# A nanobody against ribosomal protein S9

The target was ribosomal protein S9 from Euphyllophyta, possibly a single domain of it: MAEKAVESVQCFGRKKTAVAVTHCKRGRGLIKINGCPIELVEPEILRFKAVEPILLLGRHRFAGVDMRIRVKGGGHTSQIYAIRQSIAKALVAFYQKYVDEQSKKDIKDVLAK

The starting nanobody, numbered sequentially along its chain: QVQLQESGGGLVQAGGSLRLSCAASGTIFNINWMGWYRQAPGKERELVAGIDDDGETNYADSVKGRFTISRDNAKNTVYLQMNSLKPEDTAVYYCAVLARLRGRPGVYPAYWGQGTQVTVSS

Structure prediction before any mutation:
Amino acid sequence: MAEKAVESVQCFGRKKTAVAVTHCKRGRGLIKINGCPIELVEPEILRFKAVEPILLLGRHRFAGVDMRIRVKGGGHTSQIYAIRQSIAKALVAFYQKYVDEQSKKDIKDVLAK
Amino acid sequence: QVQLQESGGGLVQAGGSLRLSCAASGTIFNINWMGWYRQAPGKERELVAGIDDDGETNYADSVKGRFTISRDNAKNTVYLQMNSLKPEDTAVYYCAVLARLRGRPGVYPAYWGQGTQVTVSS
Repeated sequence: MAEKAVESVQCFGRKKTAVAVTHCKRGRGLIKINGCPIELVEPEILRFKAVEPILLLGRHRFAGVDMRIRVKGGGHTSQIYAIRQSIAKALVAFYQKYVDEQSKKDIKDVLAK
Repeated sequence: QVQLQESGGGLVQAGGSLRLSCAASGTIFNINWMGWYRQAPGKERELVAGIDDDGETNYADSVKGRFTISRDNAKNTVYLQMNSLKPEDTAVYYCAVLARLRGRPGVYPAYWGQGTQVTVSS
């Protein structure tokens, strides 16, 4: 039997010169920013800002995916914005493609608030 | 309930080598990521190297080509081989892991070691 392709999507976030690219695949809940798990980002203030969309959407929605985020350019604030945007886009895209439309709509409704 | 035991630190002359080890124990279902941070006096703690459960590695630019991270999944142990050491590498090195405990879905909790001193003399 041929091996199945890994379920994945790639999305971009941007603010000023900051660009974040999120590769999201089916996985076990690991989210990394430039190789660093989001739970271990230093300093603490950046960690809080980076995890905020995960707390808003609920950790359960991320438990079945892995996200690899590469961010470059811009300053601290612009990078955080780009990262948060790319996470949200990637989750929506993954749910639309591999889960179901209602779960995607629920996510988009939370984000519109 | 994860405990981390670091070892391998010490004093070494510039150009020398050290190998750090960190063994994780406790009620672990699996370890998603393991890595090393360091903190020099008066500086922010920084990621040095990390390795995930697929074997993908990441290094700080300042240590690329000199440091090698590896893990032994049977022993839940991560290693950092530090070659060509410089005085700038002097710091307390901390082991960090993301581990899922049995019965806990969602994001992996983070655990930290107590630190081991590495001092590189000129």

All structures and binding outcomes here were computed rather than measured, so they may be mistaken.

## CDR2 and its neighboring loops

Round 1 tried E56S/G106S/Y108P. In CDR2, E56 formed salt bridges with the target's K32 and R68; in CDR3, G106 grazed target A63, and Y108 grazed target R28 and E39. The variant underperformed the start badly in silico. It had no reliable pose, so the cause was unclear, although proline may have constrained CDR3 unfavorably.

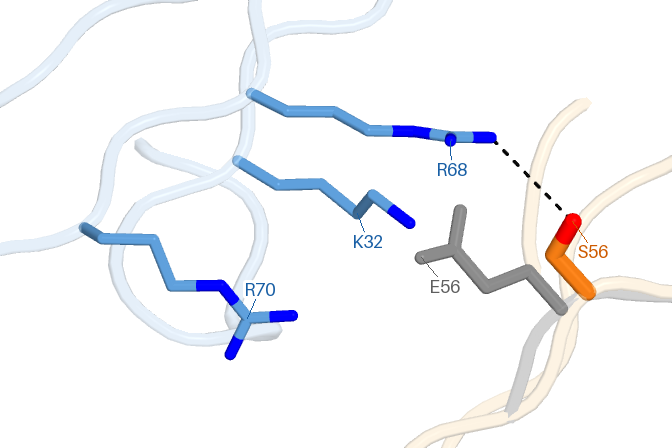
E56S near target K32, R68 and R70, with the old side chain gray, the new one orange and target residues blue. In every panel, a dashed line is a polar contact in that particular model; some don't hold up in repeat predictions, and the text doesn't count them.

Round 2 made N58S/R100K/Y108M/A110I, again on the start. CDR2's N58 hydrogen-bonded to the backbone of target N34 and lay against G35. In CDR3, R100 had no lasting contact, Y108 only light ones, and A110 rested on target L40. By the model, this variant was far less likely to bind. No convincing complex emerged; a branched isoleucine may have crowded the leucine.

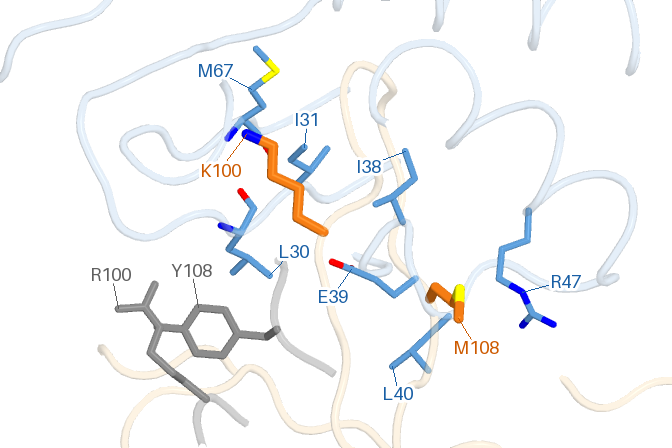
Y108M and R100K superposed on the earlier pose, near target L30, E39 and L40.

Round 3 combined N30Q/W33I/D52Q/D54S. In CDR1, N30 brushed target R28 and W33 covered target P37 and L40, while CDR2's D52 and D54 paired with target K32 and K25, respectively. The result was a large underperformance in silico. The nanobody could not be placed confidently, plausibly because it had lost a broad aromatic surface and two charge pairs at once.

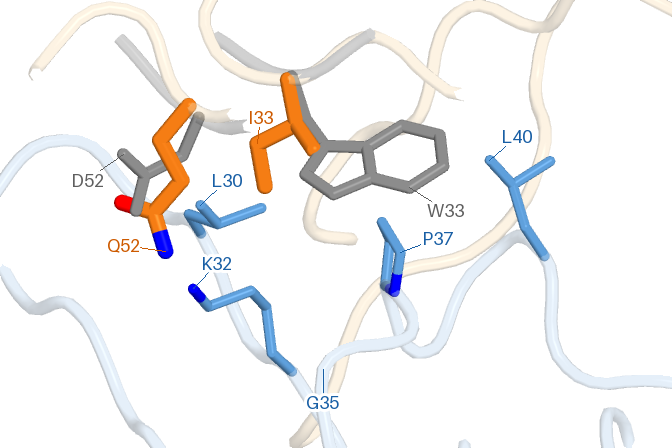
W33I and D52Q superposed on the earlier pose, near target K32, P37 and L40.

Round 4 introduced N30D/E56D/R100Y/A110W. N30 was marginal and R100 had no steady partner, whereas E56 reached target K32 and R68, and A110 met target L40. Binding became much less likely, by the model, and no dependable pose was found. Aspartate preserved the charge at 56, so the jump from a methyl group to an indole at 110 was perhaps the more disruptive change.

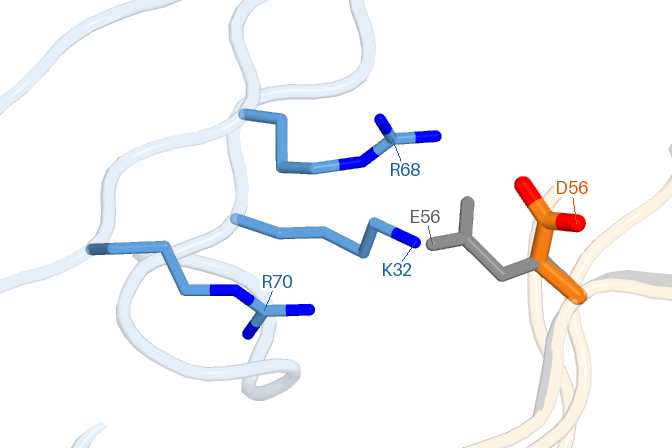
E56D superposed on the earlier pose, near target K32, R68 and R70.

In round 5, D54E/N58Y/A110M lengthened three side chains: the partner of target K25, the residue beside target N34 and G35, and the alanine on target L40. This design underperformed by a wide margin in silico. Its placement was uncertain, but positions 58 and 110 both lay close to the target and may have lacked room.

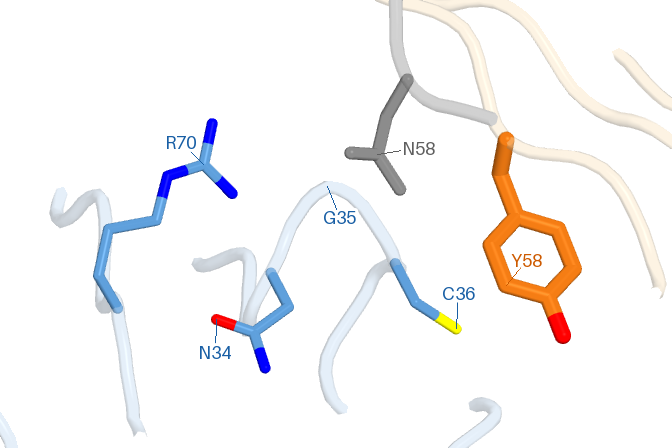
N58Y near target N34, G35 and C36.

Round 6 tested D52Y/E56K/N58M/Y108A. The two acids had engaged target K32, with E56 also reaching R68; N58 bonded to the backbone of target N34, and Y108 was peripheral. The model made binding far less likely. With no trustworthy pose, I could only suspect the combined loss of K32's acidic partners and the polar amide at 58.

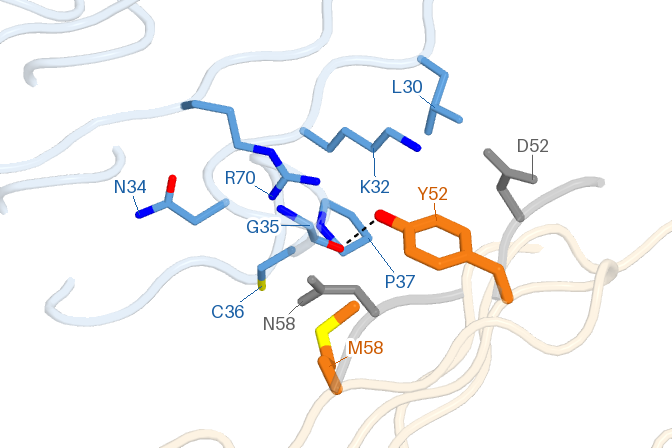
D52Y and N58M near target K32, N34 and G35.

Round 7 brought W33L/D53Q/D54E/A110S. W33 and A110 shared target L40, W33 also covered P37, and CDR2's D53 and D54 paired with target R28 and K25. In silico, the variant underperformed severely and found no settled pose. Leucine, like isoleucine before it, may have been too small to stand in for tryptophan. The starting design remained the running best.

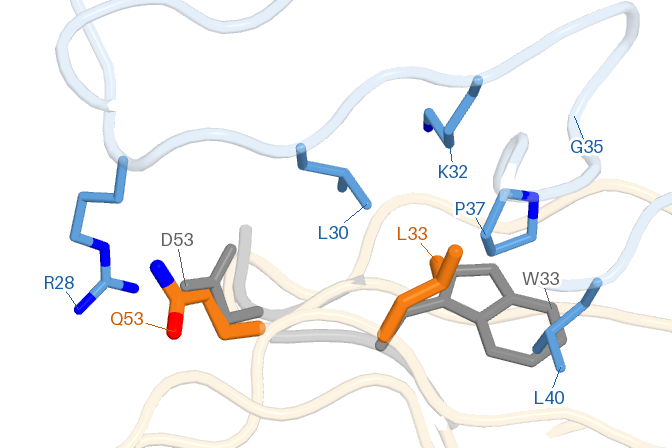
W33L and D53Q superposed on the earlier pose, near target R28, P37 and L40.

## CDR3 and the target helix

Round 8 stayed within CDR3, with A99V/G106D/V107N. A99 had no persistent contact, while G106 grazed A63 and V107 leaned on R59, both helical residues of the target. The variant outperformed the start in silico and became the running best.

D106 now lay against target H60, but neither V99 nor N107 held a contact. The unchanged Y108 gained a hydrogen bond to the backbone of target R28 and packing against G29 and R59, while framework Y37 and CDR3's L98 lost their packing on target L40. The loop seemed to have resettled in a way that put its tyrosine to use.

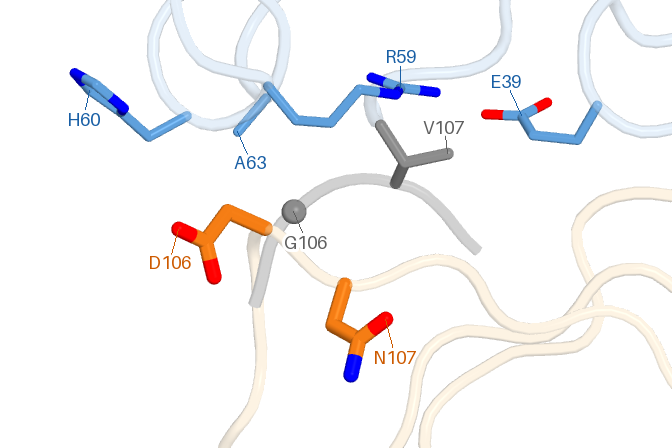
G106D and V107N near target R59, H60 and A63.

Round 9 applied D106G/N107V/A110S to that design. D106 had touched target H60, N107 nothing consistently, and A110 target L40. By the model, the variant was about as likely to bind, and the running best stayed. The restored G106 and V107 made no steady contacts, S110 kept L40, and D54 gained a salt bridge with target R28. Since both reversions were tolerated, V99 may have mattered in round 8, perhaps by shaping the loop, though the new serine complicated the comparison.

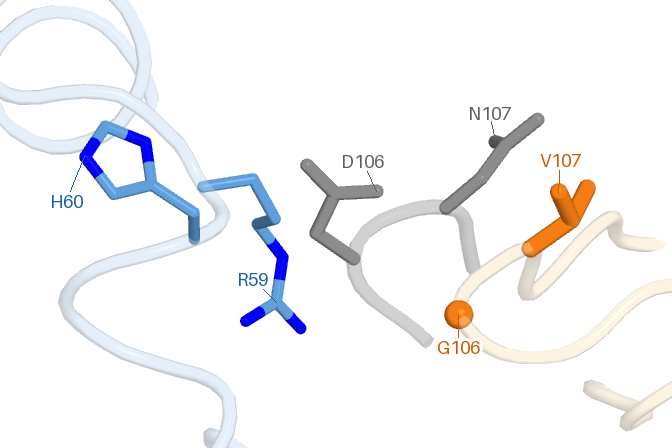
D106G and N107V near target R59 and H60.

## The K32 strand and adjoining loops

Round 10 tried D52Q/N58D/L98G. In the running best, D52 paired with target K32 and touched L30, N58 lay on target G35, and L98 covered target P37 and E39. The design underperformed heavily in silico, with no credible pose. Neutralizing D52 would forfeit a salt bridge, and glycine at 98 would strip away a hydrophobic contact; either could have been costly.

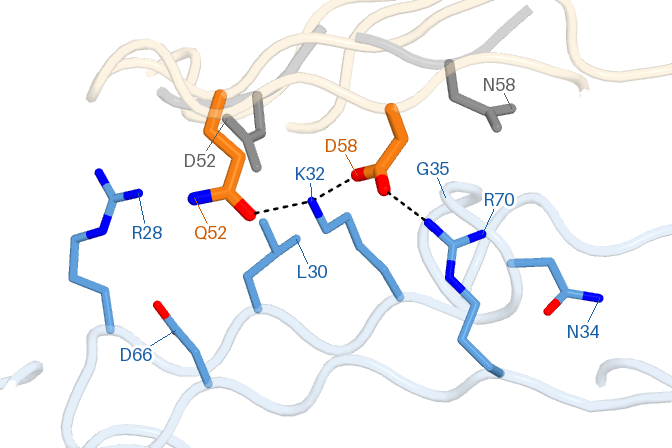
D52Q and N58D near target L30, K32 and G35.

Round 11 made E56R/D106G/P109G/A110S. E56 still bridged to target K32 and R68, D106 touched target H60, P109 had no stable contact, and A110 sat on target L40. This combination was more likely to bind, by the model, and took over as the running best.

Neither R56 nor G109 held the target, G106 only skimmed it, and S110 stayed on L40. Elsewhere, W33 gained a hydrogen bond to the backbone of target G35 and packing on C36, and A96 reached target L40. D54 no longer sat near the like-charged target D66, although D52 lost its packing on target L30 and Y108 its packing on R59. E56's salt bridges were evidently dispensable here. D106G and A110S had appeared in the neutral round 9, which tentatively pointed to E56R or P109G allowing a better fit.

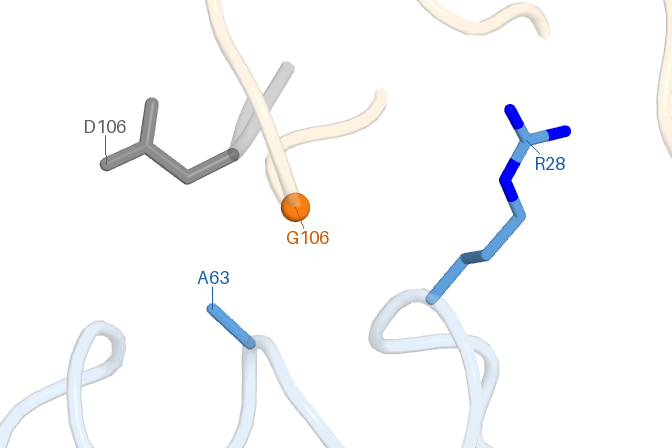
D106G near target R28 and A63, with the earlier binder superposed on the variant's pose.

## CDR3 against the R28 and L40 loops

Round 12 tested R100F/G106A/Y108F. R100 sat near the like-charged target R28, and G106 skimmed target R28, G29, R59 and A63. Y108 hydrogen-bonded to the backbone of target R28 and covered G29 and L30. The variant underperformed the running best in silico.

F100 packed against target R28 and L30, binder N32 gained a hydrogen bond to target K32, and A106 had no lasting contact. F108 kept the ring contacts but lost the hydrogen bond, which may have outweighed the relief of charge repulsion.

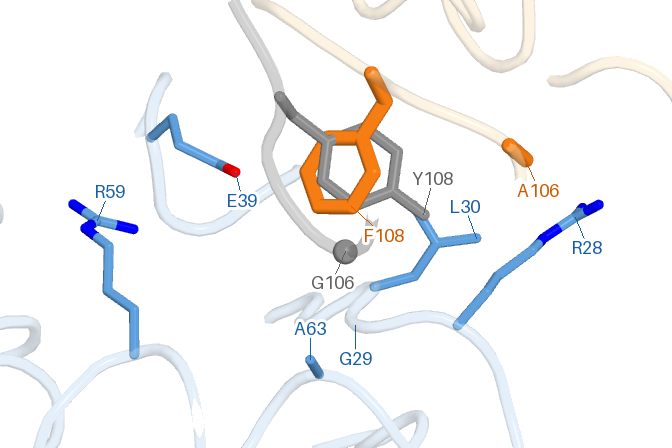
Y108F and G106A near target R28, G29, L30 and A63.

Round 13 combined N58L/Y108F/S110Y. By then N58 only brushed target N34 and G35, while Y108 held the target's R28 loop and S110 met L40. Binding was far less likely, by the model, and the pose was unresolved. Beyond the missing hydroxyl at 108, a ring at 110 again suggested crowding.

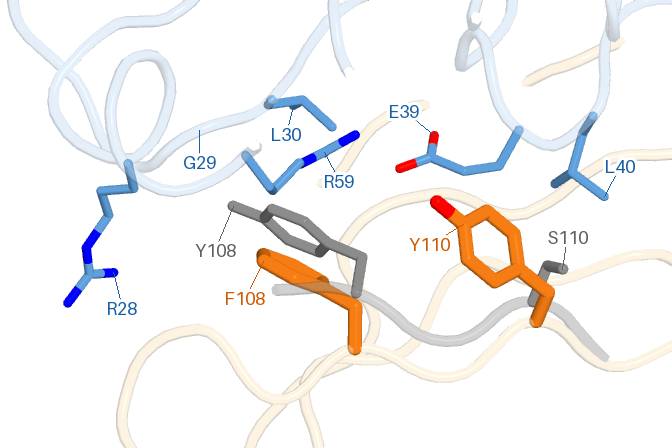
Y108F and S110Y superposed on the earlier pose, near target R28, L30 and L40.

In round 14, D52S/L98V/S110G shrank the partner of target K32, the leucine over target P37 and E39, and the serine on target L40. The outcome was a steep underperformance in silico.

S52 offered K32 a hydrogen bond in place of the salt bridge. V98 kept its contacts and added L40, but G110 scarcely reached that leucine. W33 lost its hold on target G35 and C36, and Y37 its bond to the L40 backbone. Despite a few new contacts, the smaller side chains appeared to have unseated the central loop.

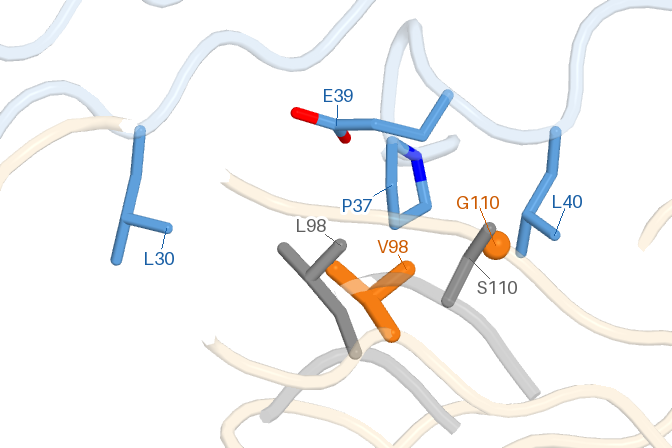
L98V and S110G near target P37, E39 and L40.

Round 15 introduced L98I/R100F/S110G. L98 had covered target P37 and E39, R100 had faced target R28, and S110 had touched target L40. The model rated this design much less likely to bind.

I98 traded E39 for L40, F100 again lay on target R28 and L30, and G110 had no steady contact. Framework R45 lost its salt bridge with target E42, A96 left L40, and W33 left target C36. Both glycine variants at 110 had weakened that position's contact with L40, suggesting that a side chain was needed there.

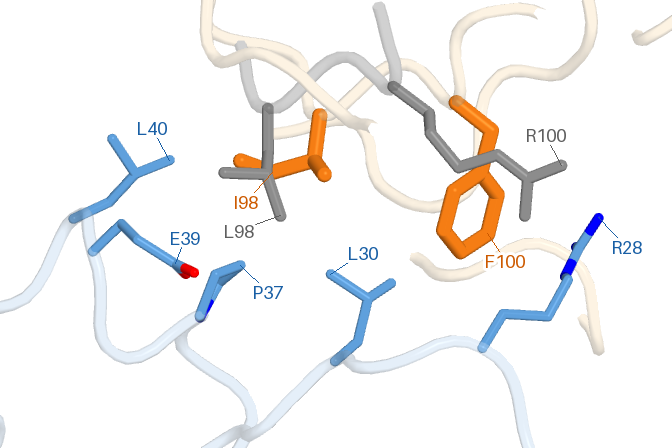
L98I and R100F near target R28, L30, P37 and L40.

## The flanks of the central loop

Round 16 tried D52G/N58G/G106K. D52 paired with target K32, N58 lightly touched target N34 and G35, and G106 lay near target R28 and R59. The variant underperformed drastically in silico and lacked a reliable pose. Two glycines may have loosened CDR2 as its salt bridge went, and a lysine near two arginines could have added repulsion.

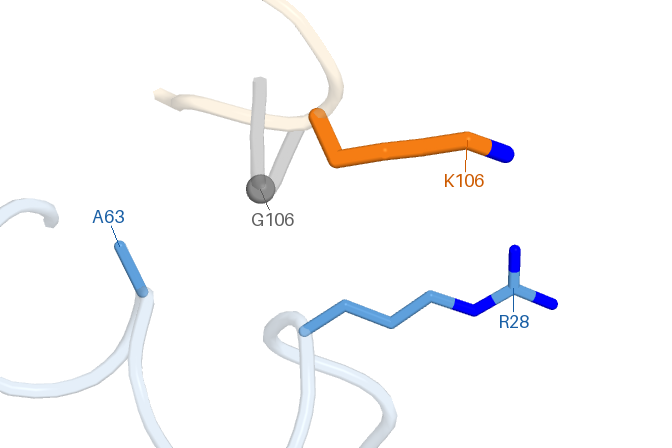
G106K near target R28 and A63.

Round 17 made D52E/N58A/R100T/S110T, replacing the partner of target K32, the light contact with target N34 and G35, the arginine near target R28, and the serine on target L40. By the model, it was less likely to bind than the running best.

Yet E52 formed salt bridges with target R28, K32 and R68, and T110 touched both E39 and L40. A58 grazed target G35, and T100 made no steady contact. W33 lost target C36, and R56 came against the like-charged target R68. Those two shifts may have contributed, but the contacts did not clearly explain the result.

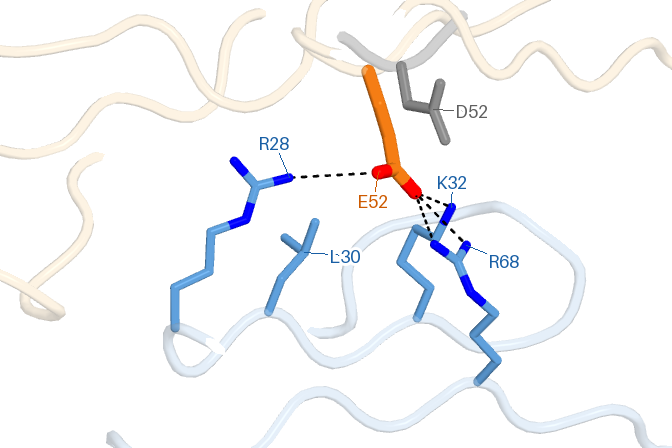
D52E near target R28, L30, K32 and R68.

Round 18 tested N58I/G106D/S110W. N58 and G106 made only glancing contacts, with the target's N34 and G35 and the region around R28 and A63, respectively; S110 rested on target L40. In silico, the design underperformed greatly, and no confident placement emerged. D106 had been accommodated in round 8, so bulk at 58 or 110 seemed the likelier problem.

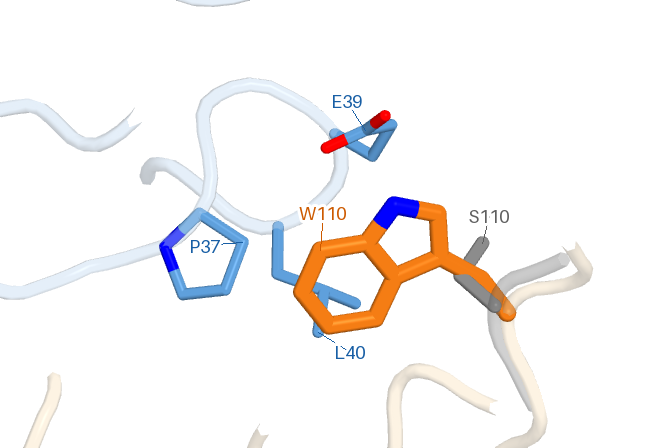
S110W superposed on the earlier pose, near target P37, E39 and L40.

## What the target wants

The best design came from round 11 and carried E56R/A99V/V107N/P109G/A110S relative to the start: QVQLQESGGGLVQAGGSLRLSCAASGTIFNINWMGWYRQAPGKERELVAGIDDDGRTNYADSVKGRFTISRDNAKNTVYLQMNSLKPEDTAVYYCAVLVRLRGRPGNYGSYWGQGTQVTVSS

It was far more likely to bind than the start, by the model, though its predicted interface was only moderately confident.

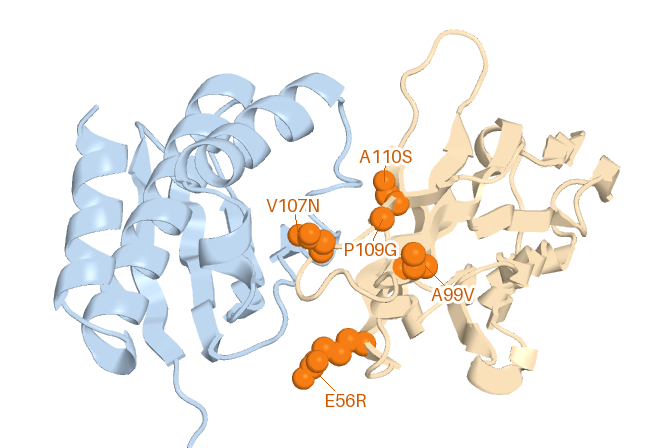
The whole final complex, with the target pale blue, the binder pale orange and side chains that differ from the start as orange spheres.

The predictions favored a close, largely hydrophobic fit around the target loop from G35 to E42. Binder W33, Y37, A96, S110 and W112 surrounded target L40, with L47 on C36 and L98 on P37 and E39. Polar groups secured this patch: W33 and Y37 bonded to the target backbone, and R45 paired with target E42. On the flanks, the model favored aspartate at 52 for target K32, and tyrosine at 108 to cover target G29 and L30 while bonding to the R28 backbone.

Substitutions always came in groups, so preferences at single positions remain inferences. The predictions favored alanine or serine at 110 and disfavored both bulk and glycine there. Every variant that replaced W33, D52, N58, L98 or Y108 underperformed in silico, as did every one that replaced R100, despite its nearness to target R28. Extra salt bridges were no guarantee of a predicted gain. The improvements came instead with changes at positions that had few or dispensable contacts, which appeared to seat the existing W33 and Y108 more fully against the target.